Designing a nanobody against a Streptomyces RICIN domain

The target is a RICIN domain-containing protein from Streptomyces, and the sequence used here may be just one domain of it.

Target sequence: MPAVLAGGVYRLICAQSGKALDNGNIGNDGSPIIQSTANGGSPQQWTVTDLGHGYYKLVCVRSGEALDDNNSTSDSGVMVQKTDNGSHQQQWAVTALGNGAFRIINRHSGKALDNANNGADNTQVIQWTPNGGAPQQWNMTKVG

Starting nanobody: EVQLVESGGGLVQAGGSLRLSCVASGIDVSKTLMAWYRQPPGNERDWVATILRGSTNYADSVKGRFTVSRDNAKNTLYLQMNSLEPEDTATYYCWDQRNNIWGQGTLVTVSS

Predicted complex (target, then binder):
């Protein structure tokens, strides 16, 4: 599988809401990841590391913690930040969609990162069965 | 105006149970993402549980011990807390995600 992203720091903007993937400006382990109005701050900056074999790790700059599926395989499972542990719960397949956006699929659950089809700030980001809809489309812009 | 009022906190021995209530006004708890958070003394608020429609999610520290639910007729959110331990001591808050409104909290103290 060809790599679709260079390593670096990214902002992730949901196509449905125009909002950024955000750690809630909190360092607590296990805290939900949300969407919020884009502001360029470190809660919205994600260090993306290519792990090989089509998988990536996403670590929030603010907390140093990895995007994690909360050990859930269910639709509507809430995504969290957790200490980087190398698990499949923290590994994400990132696929270009051809329109400039990406689908982001959890290795453990096979589910897509999804904004719950909700345009509001502070919406907890979930996982959901991949369906290609705008709630599952993420514009990834390298910022560092 | 959205208001959330928590109740049901108190002193309980380790191993015991409590049920917290959050009575909402100005919103419909059945149509909104609602959550419980807790703030241990001297610490930041920690996420406890989330309910949206029929879907519930829990922090690892409370999975299997706590259950979030709601009574739509009473517009009330509940947190059933079983097998309580001293580390569960905190002020518990309910949260309305859409309006970003918090209740005033209810204190739970778990004694050893």

The site is largely polar. Its strands contribute Val80, Lys82, Asn122, Thr123, Gln124, Ile126 and Trp128, while its loops supply residues including Asn28, Pro32, Asn70, Asp75 to Val78, and Ala116 to Asn118. Numbering runs sequentially along each chain and follows no antibody scheme. All structures and changes in binding described here are computed predictions, not laboratory measurements.

In the starting model, binder Leu33 in CDR1 and Thr50 in CDR2 meet target Gln124. Binder Asn57 lies along the target loop from Ser76 to Val78, and Trp95 and Gln97 in CDR3 cover the area around target Asn122. The nanobody framework also takes part: Asp46, Trp47, Asp60 and Lys63 contact target Asn28, Pro32, Lys82 and Asn70, respectively. Each trial mutates the best design so far, called the parent, and is ranked against it on predicted binding.

Trial 1. T32V+S55N+N57H ranks far lower than the parent. Of these binder positions, only Asn57 has substantial contacts beforehand, hydrogen bonding to the backbone of target Ser76 and Val78 and resting against Gly77 and Val78. Binder Ser55 grazes the same loop, and Thr32 has no lasting contact. The variant cannot be placed reliably on the target. A histidine ring may fit poorly so close to the loop, but the three mutations cannot be judged separately.

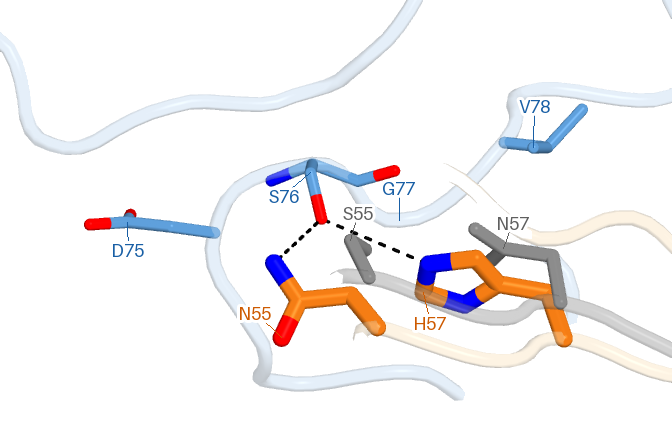
Binder N57H and S55N beside target Asp75 to Val78, with old side chains in gray, new ones in orange and target residues in blue. Only one of the repeated predictions is pictured each time, with dashes for its possible hydrogen bonds; the text counts only contacts that most of the models share.

Trial 2. L33K+T50S+Y58F also ranks far lower. In the parent, binder Leu33 and Thr50 both lie against target Gln124, with Thr50 hydrogen bonding to it, and binder Tyr58 bonds through its backbone to target Asn70. The variant's position is uncertain. Adding a charge and removing a methyl group around the same glutamine could disturb the fit, though no single mutation is isolated.

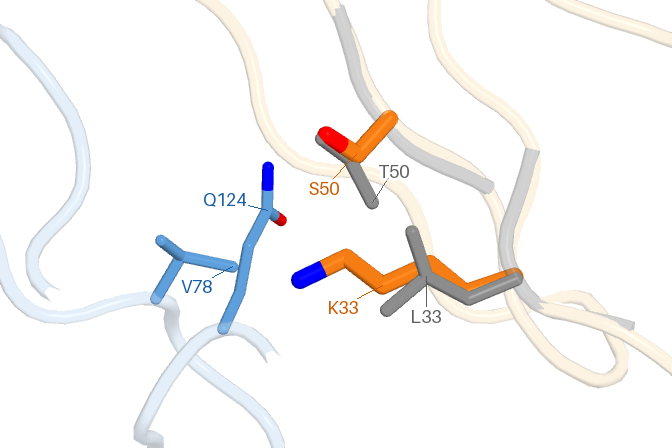
Binder L33K and T50S near target Val78 and Gln124, with the variant laid onto the parent's pose.

Trial 3. N57T alone ranks lower. The parent's asparagine bonds to the backbone of target Ser76 and Val78, whereas the threonine variant has no dependable arrangement to inspect. Threonine is still polar, but it branches close to its own backbone and may sit less comfortably along this loop.

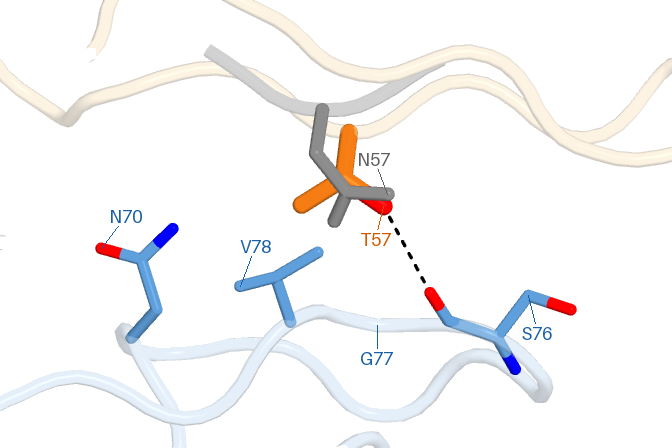
Binder N57T with target Asn70, Ser76, Gly77 and Val78.

Trial 4. With T50L+W95L, the design ranks much lower. Leucine at binder position 50 lacks the hydroxyl for bonding to target Gln124, and leucine at 95 lacks the flat ring that covers target Asn122. Either loss could matter, and the predicted complex is too uncertain to distinguish them.

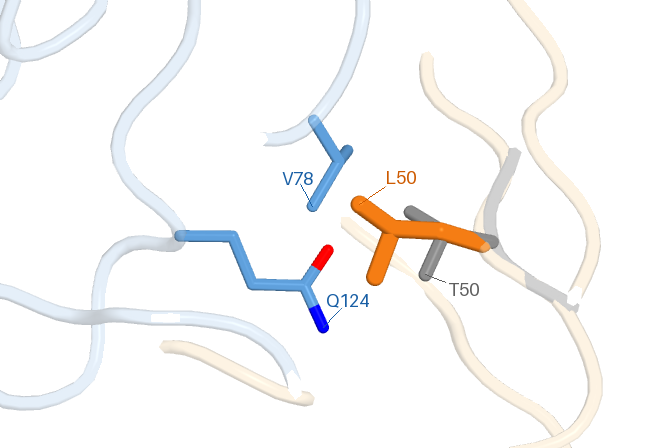
Binder T50L near target Val78 and Gln124, with the variant superimposed on the parent's pose.

Trial 5. N57D ranks far below the parent. Aspartate is nearly the shape of asparagine, but it carries a negative charge and its side chain cannot donate a hydrogen bond. No reliable pose emerges. A reasonable inference is that the backbone carbonyls around target Ser76 and Val78 favor a neutral donor here.

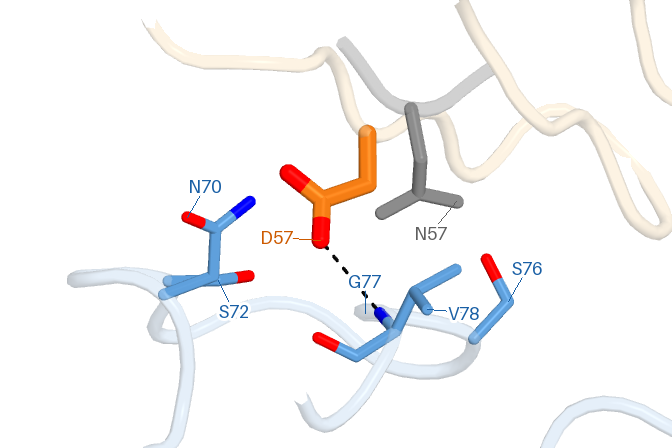
Binder N57D with target Asn70, Ser72 and Ser76 to Val78.

Trial 6. L52I+S55A ranks higher and becomes the parent. In CDR2, Leu52 has no steady contact, while Ile52 lightly touches target Ser76, Ala116 and Ile126. Binder Ala55 skims target Asp75 and Ser76, as the serine does. Elsewhere, binder Tyr37 gains a hydrogen bond to target Gln124 and binder Thr50 settles against target Val78, although binder Gln97 loses its bond to the backbone of target Asp121. The pair seems to help by adjusting how the nanobody sits.

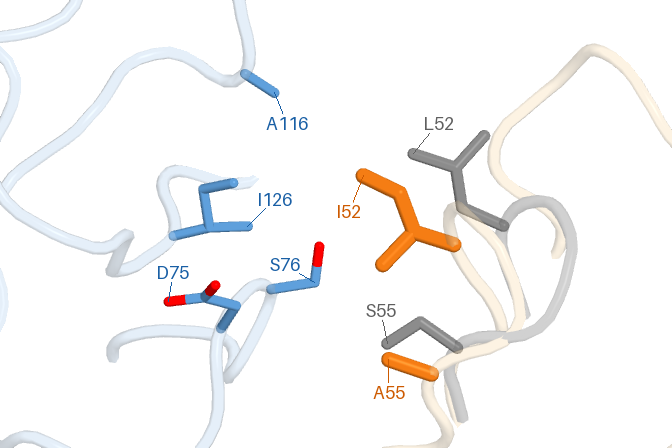
Binder S55A and L52I with target Asp75, Ser76, Ala116 and Ile126.

Trial 7. T50V ranks far lower than the new parent. Binder Thr50 fits against target Val78 and Gln124 and hydrogen bonds to the latter. Valine keeps the branched shape but exchanges the hydroxyl for a methyl group, and the variant finds no convincing placement. Since size hardly changes, the hydrogen bond is probably what matters.

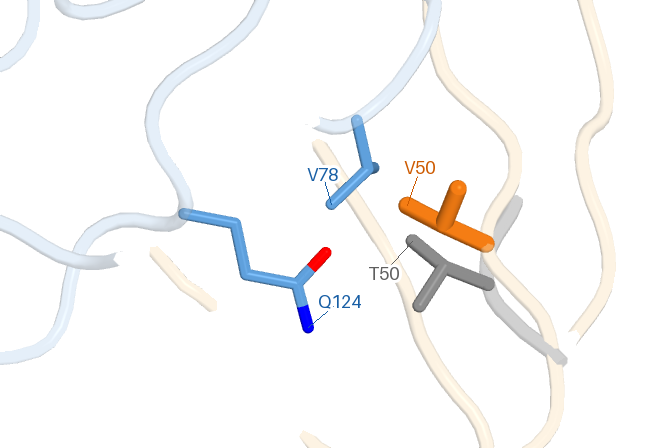
Binder T50V with target Val78 and Gln124.

Trial 8. Q97L, in CDR3, likewise ranks far lower. The parent's glutamine lies against target Thr123 and hydrogen bonds to it, while the leucine variant has no well-defined pose. Leucine offers only hydrocarbon surface, which appears to be a poor substitute for an amide in this polar patch.

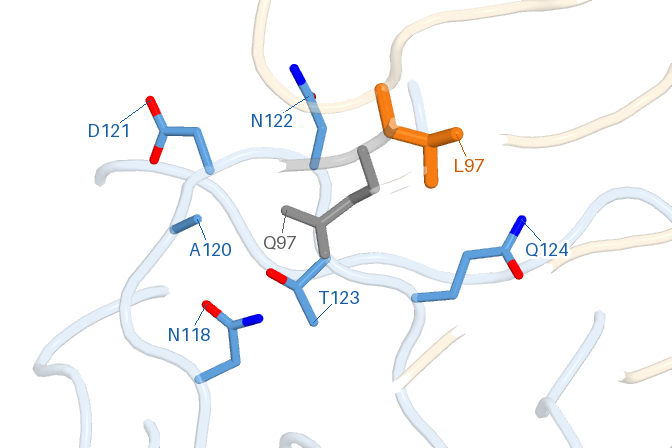
Binder Q97L with target Asn118 and Ala120 to Gln124.

Trial 9. The combination T50D+A55S+Y58W ranks much lower. It puts a charge where binder Thr50 meets target Val78 and Gln124, restores the starting serine at 55, and enlarges the ring at 58, whose bond to target Asn70 uses the binder backbone. The new contacts cannot be read with confidence. Given trial 7, T50D is the natural suspect, but the other mutations may contribute.

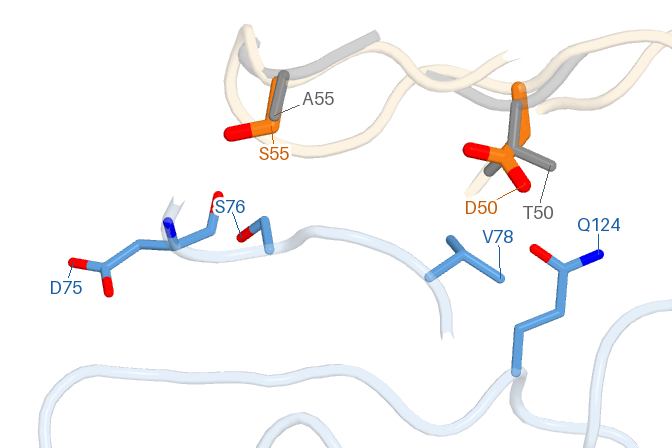
Binder T50D and A55S with target Asp75, Ser76, Val78 and Gln124, the variant overlaid on the parent's pose.

Trial 10. L33E+I52L ranks lower. Binder Leu33 rests firmly on target Gln124, but Glu33 only brushes it, and binder Thr50 also loses its packing there. Back as leucine, binder position 52 keeps a faint contact with target Ser76 and no longer reaches Ala116 or Ile126. The new charge, the reversion or both may loosen the fit.

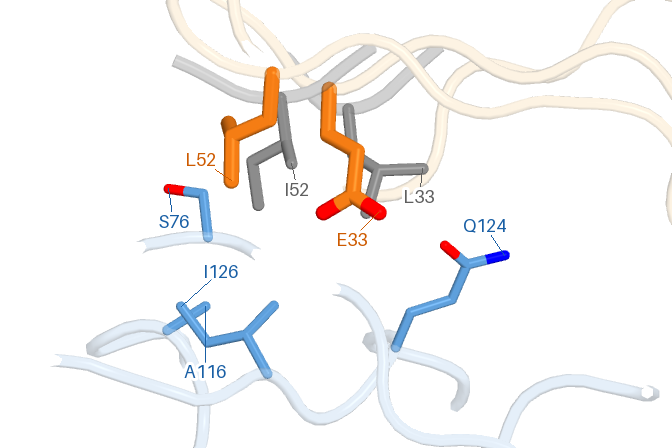
Binder I52L and L33E with target Ser76, Ala116, Gln124 and Ile126.

Trial 11. I52T sends the ranking far lower. The isoleucine's light contacts with target Ser76, Ala116 and Ile126 disappear. So do the gains of trial 6, the bond from binder Tyr37 to target Gln124 and the packing of binder Thr50 on target Val78. Threonine is similarly branched but smaller and more polar, which suggests that isoleucine's nonpolar bulk helps position its neighbors.

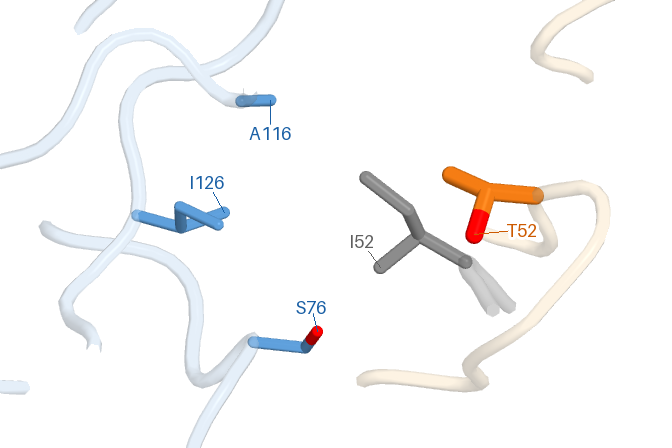
Binder I52T with target Ser76, Ala116 and Ile126.

Trial 12. N100H ranks lower than the parent. Asn100 in CDR3 scarcely reaches target Asn122, whereas histidine both leans on it and hydrogen bonds to it. These contacts do not explain the result, and they show that an added hydrogen bond need not improve a design.

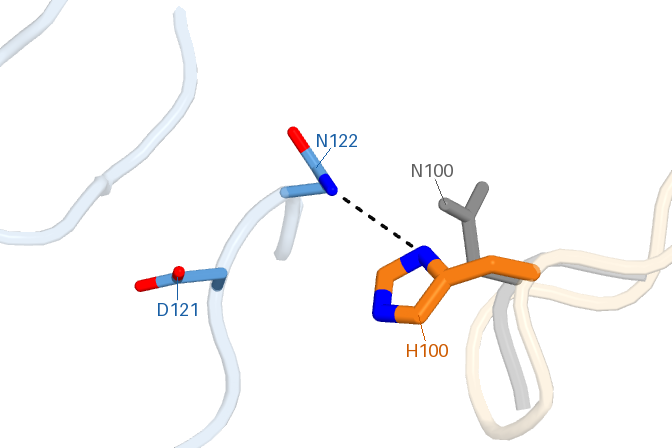
Binder N100H with target Asp121 and Asn122.

Trial 13. W95F ranks about level with the parent, so the tryptophan stays. Phenylalanine covers target Asn122 as the larger ring does. Elsewhere, binder Arg53 comes to lie against target Trp128, and binder Asn100 gains a hydrogen bond to target Asn122. A smaller aromatic face seems sufficient here, without offering an advantage.

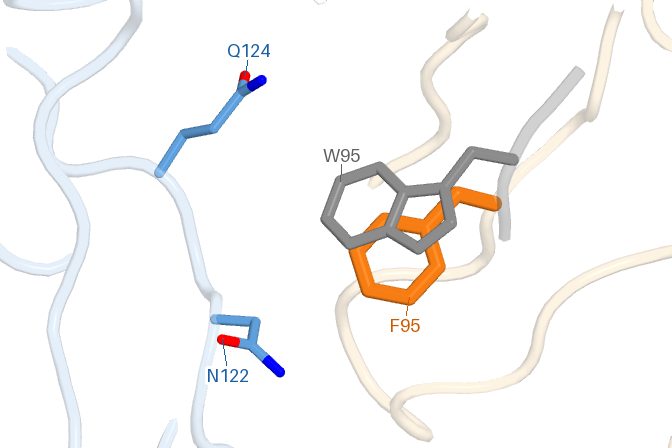
Binder W95F with target Asn122 and Gln124.

Trial 14. W95M ranks far lower. Methionine fails to hold the contact with target Asn122 that both tryptophan and phenylalanine make. Being hydrophobic is apparently not enough. A rigid, flat ring can lie against an asparagine amide in a way that a flexible chain may not.

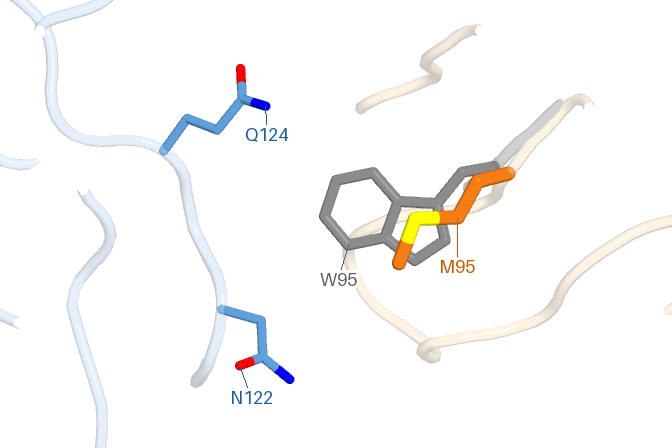
Binder W95M with target Asn122 and Gln124.

Trial 15. R53A, in CDR2, ranks lower. In the parent, binder Arg53 presses against target Ala116 and hydrogen bonds to its backbone, while alanine makes no persistent contact. The long arginine side chain probably supplies both the reach and the donor groups to engage this loop.

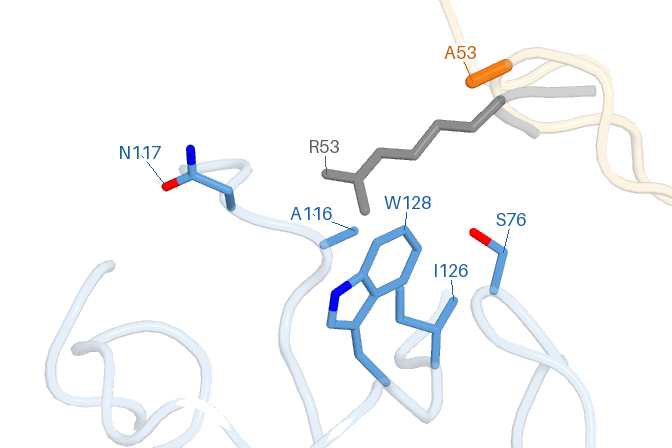
Binder R53A with target Ser76, Ala116, Asn117, Ile126 and Trp128.

Trial 16. L33Q ranks higher and is carried forward with L52I+S55A. The leucine's packing on target Gln124 gives way to light contacts spread across target Ala116, Asn118, Thr123 and Gln124. A neutral amide may suit these polar surroundings better, although such faint contacts explain the gain only in part. The similarly shaped glutamate of trial 10 comes with a second mutation, so that comparison does not isolate charge.

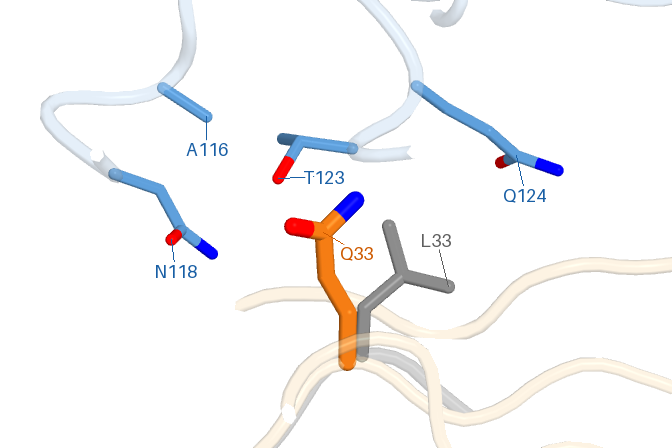
Binder L33Q with target Ala116, Asn118, Thr123 and Gln124.

Trial 17. N57T+W95Y ranks lower than this parent. Binder Thr57 stays against target Gly77 but lacks the asparagine's bonds to the backbone of target Ser76 and Val78, and binder Tyr95 only grazes target Asn122. Binder Gln33 gains hydrogen bonds to target Asn118 and the Ala116 backbone, apparently without making up for those losses. The result agrees with trial 3, leaving the effect of tyrosine itself unsettled.

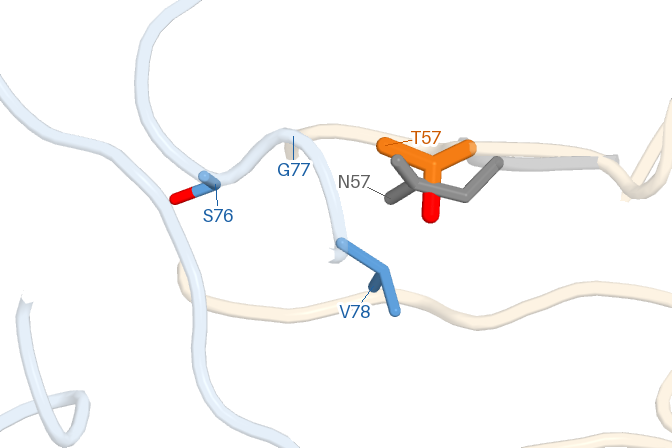
Binder N57T with target Ser76, Gly77 and Val78.

Trial 18. A55T+N57S+Y58S ranks higher, and all three CDR2 mutations are kept. Where alanine only skims the loop, binder Thr55 hydrogen bonds to the backbone of target Asp75 and rests on Ser76. Binder Ser57 retains the packing and backbone bond at target Val78, giving up the asparagine's contacts with Ser76 and Gly77. Binder Ser58 keeps its backbone bond to target Asn70, which evidently needs no ring. Binder Trp47 and Ile52 also close in on target Val80 and Ser76, respectively. Small hydroxyl side chains may let CDR2 follow the target loop more closely, but the credit belongs to the set.

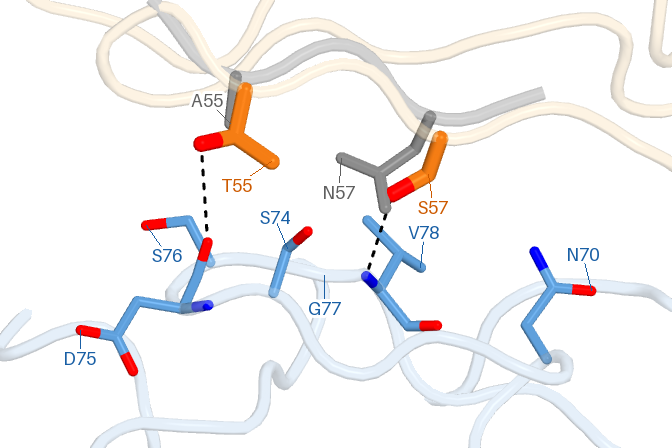
Binder N57S and A55T with target Asn70 and Ser74 to Val78.

The best design overall is that of trial 18. It carries L33Q+L52I+S55T+N57S+Y58S relative to the starting nanobody, ranks far higher than it, and has a confidently predicted interface.

Final nanobody: EVQLVESGGGLVQAGGSLRLSCVASGIDVSKTQMAWYRQPPGNERDWVATIIRGTTSSADSVKGRFTVSRDNAKNTLYLQMNSLEPEDTATYYCWDQRNNIWGQGTLVTVSS

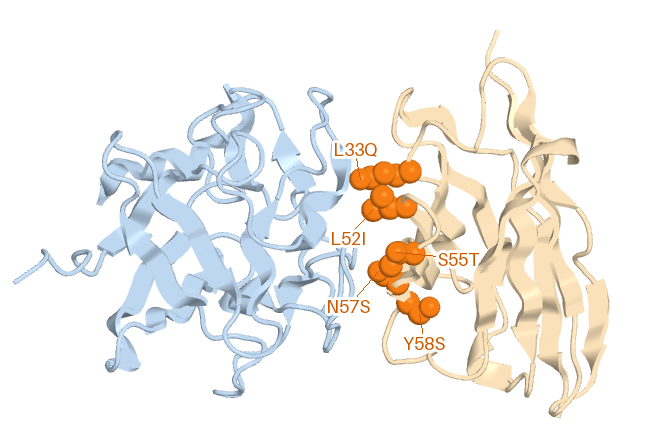
The whole final complex, with the target in pale blue, the binder in pale orange and side chains that differ from the start as orange spheres.

The predictions favor a binder that surrounds target Gln124 with neutral hydrogen bonding partners. In the final model, binder Tyr37 and Thr50 bond to it, and binder Gln33 bonds to its backbone. Threonine looks especially important at position 50, since every variant replacing it ranks far lower, including the lone change to valine.

Along the target loop from Asp75 to Val78, the predictions favor small, neutral donors that can reach the backbone, as in the binder combination Thr55, Ser57 and Ser58. Nearby, they prefer isoleucine at binder position 52 and the long arginine at 53, which reaches target Ala116 and Trp128. In CDR3, they favor tryptophan or phenylalanine at 95 against target Asn122, and glutamine at 97 against target Thr123. The framework contacts, including the salt bridge from binder Asp60 to target Lys82, are present in the final model but untested by mutation.

The substitutions to avoid, by these predictions, are nonpolar replacements at binder positions 50 and 97, aspartate or threonine at 57, threonine at 52, alanine at 53, methionine at 95 and histidine at 100.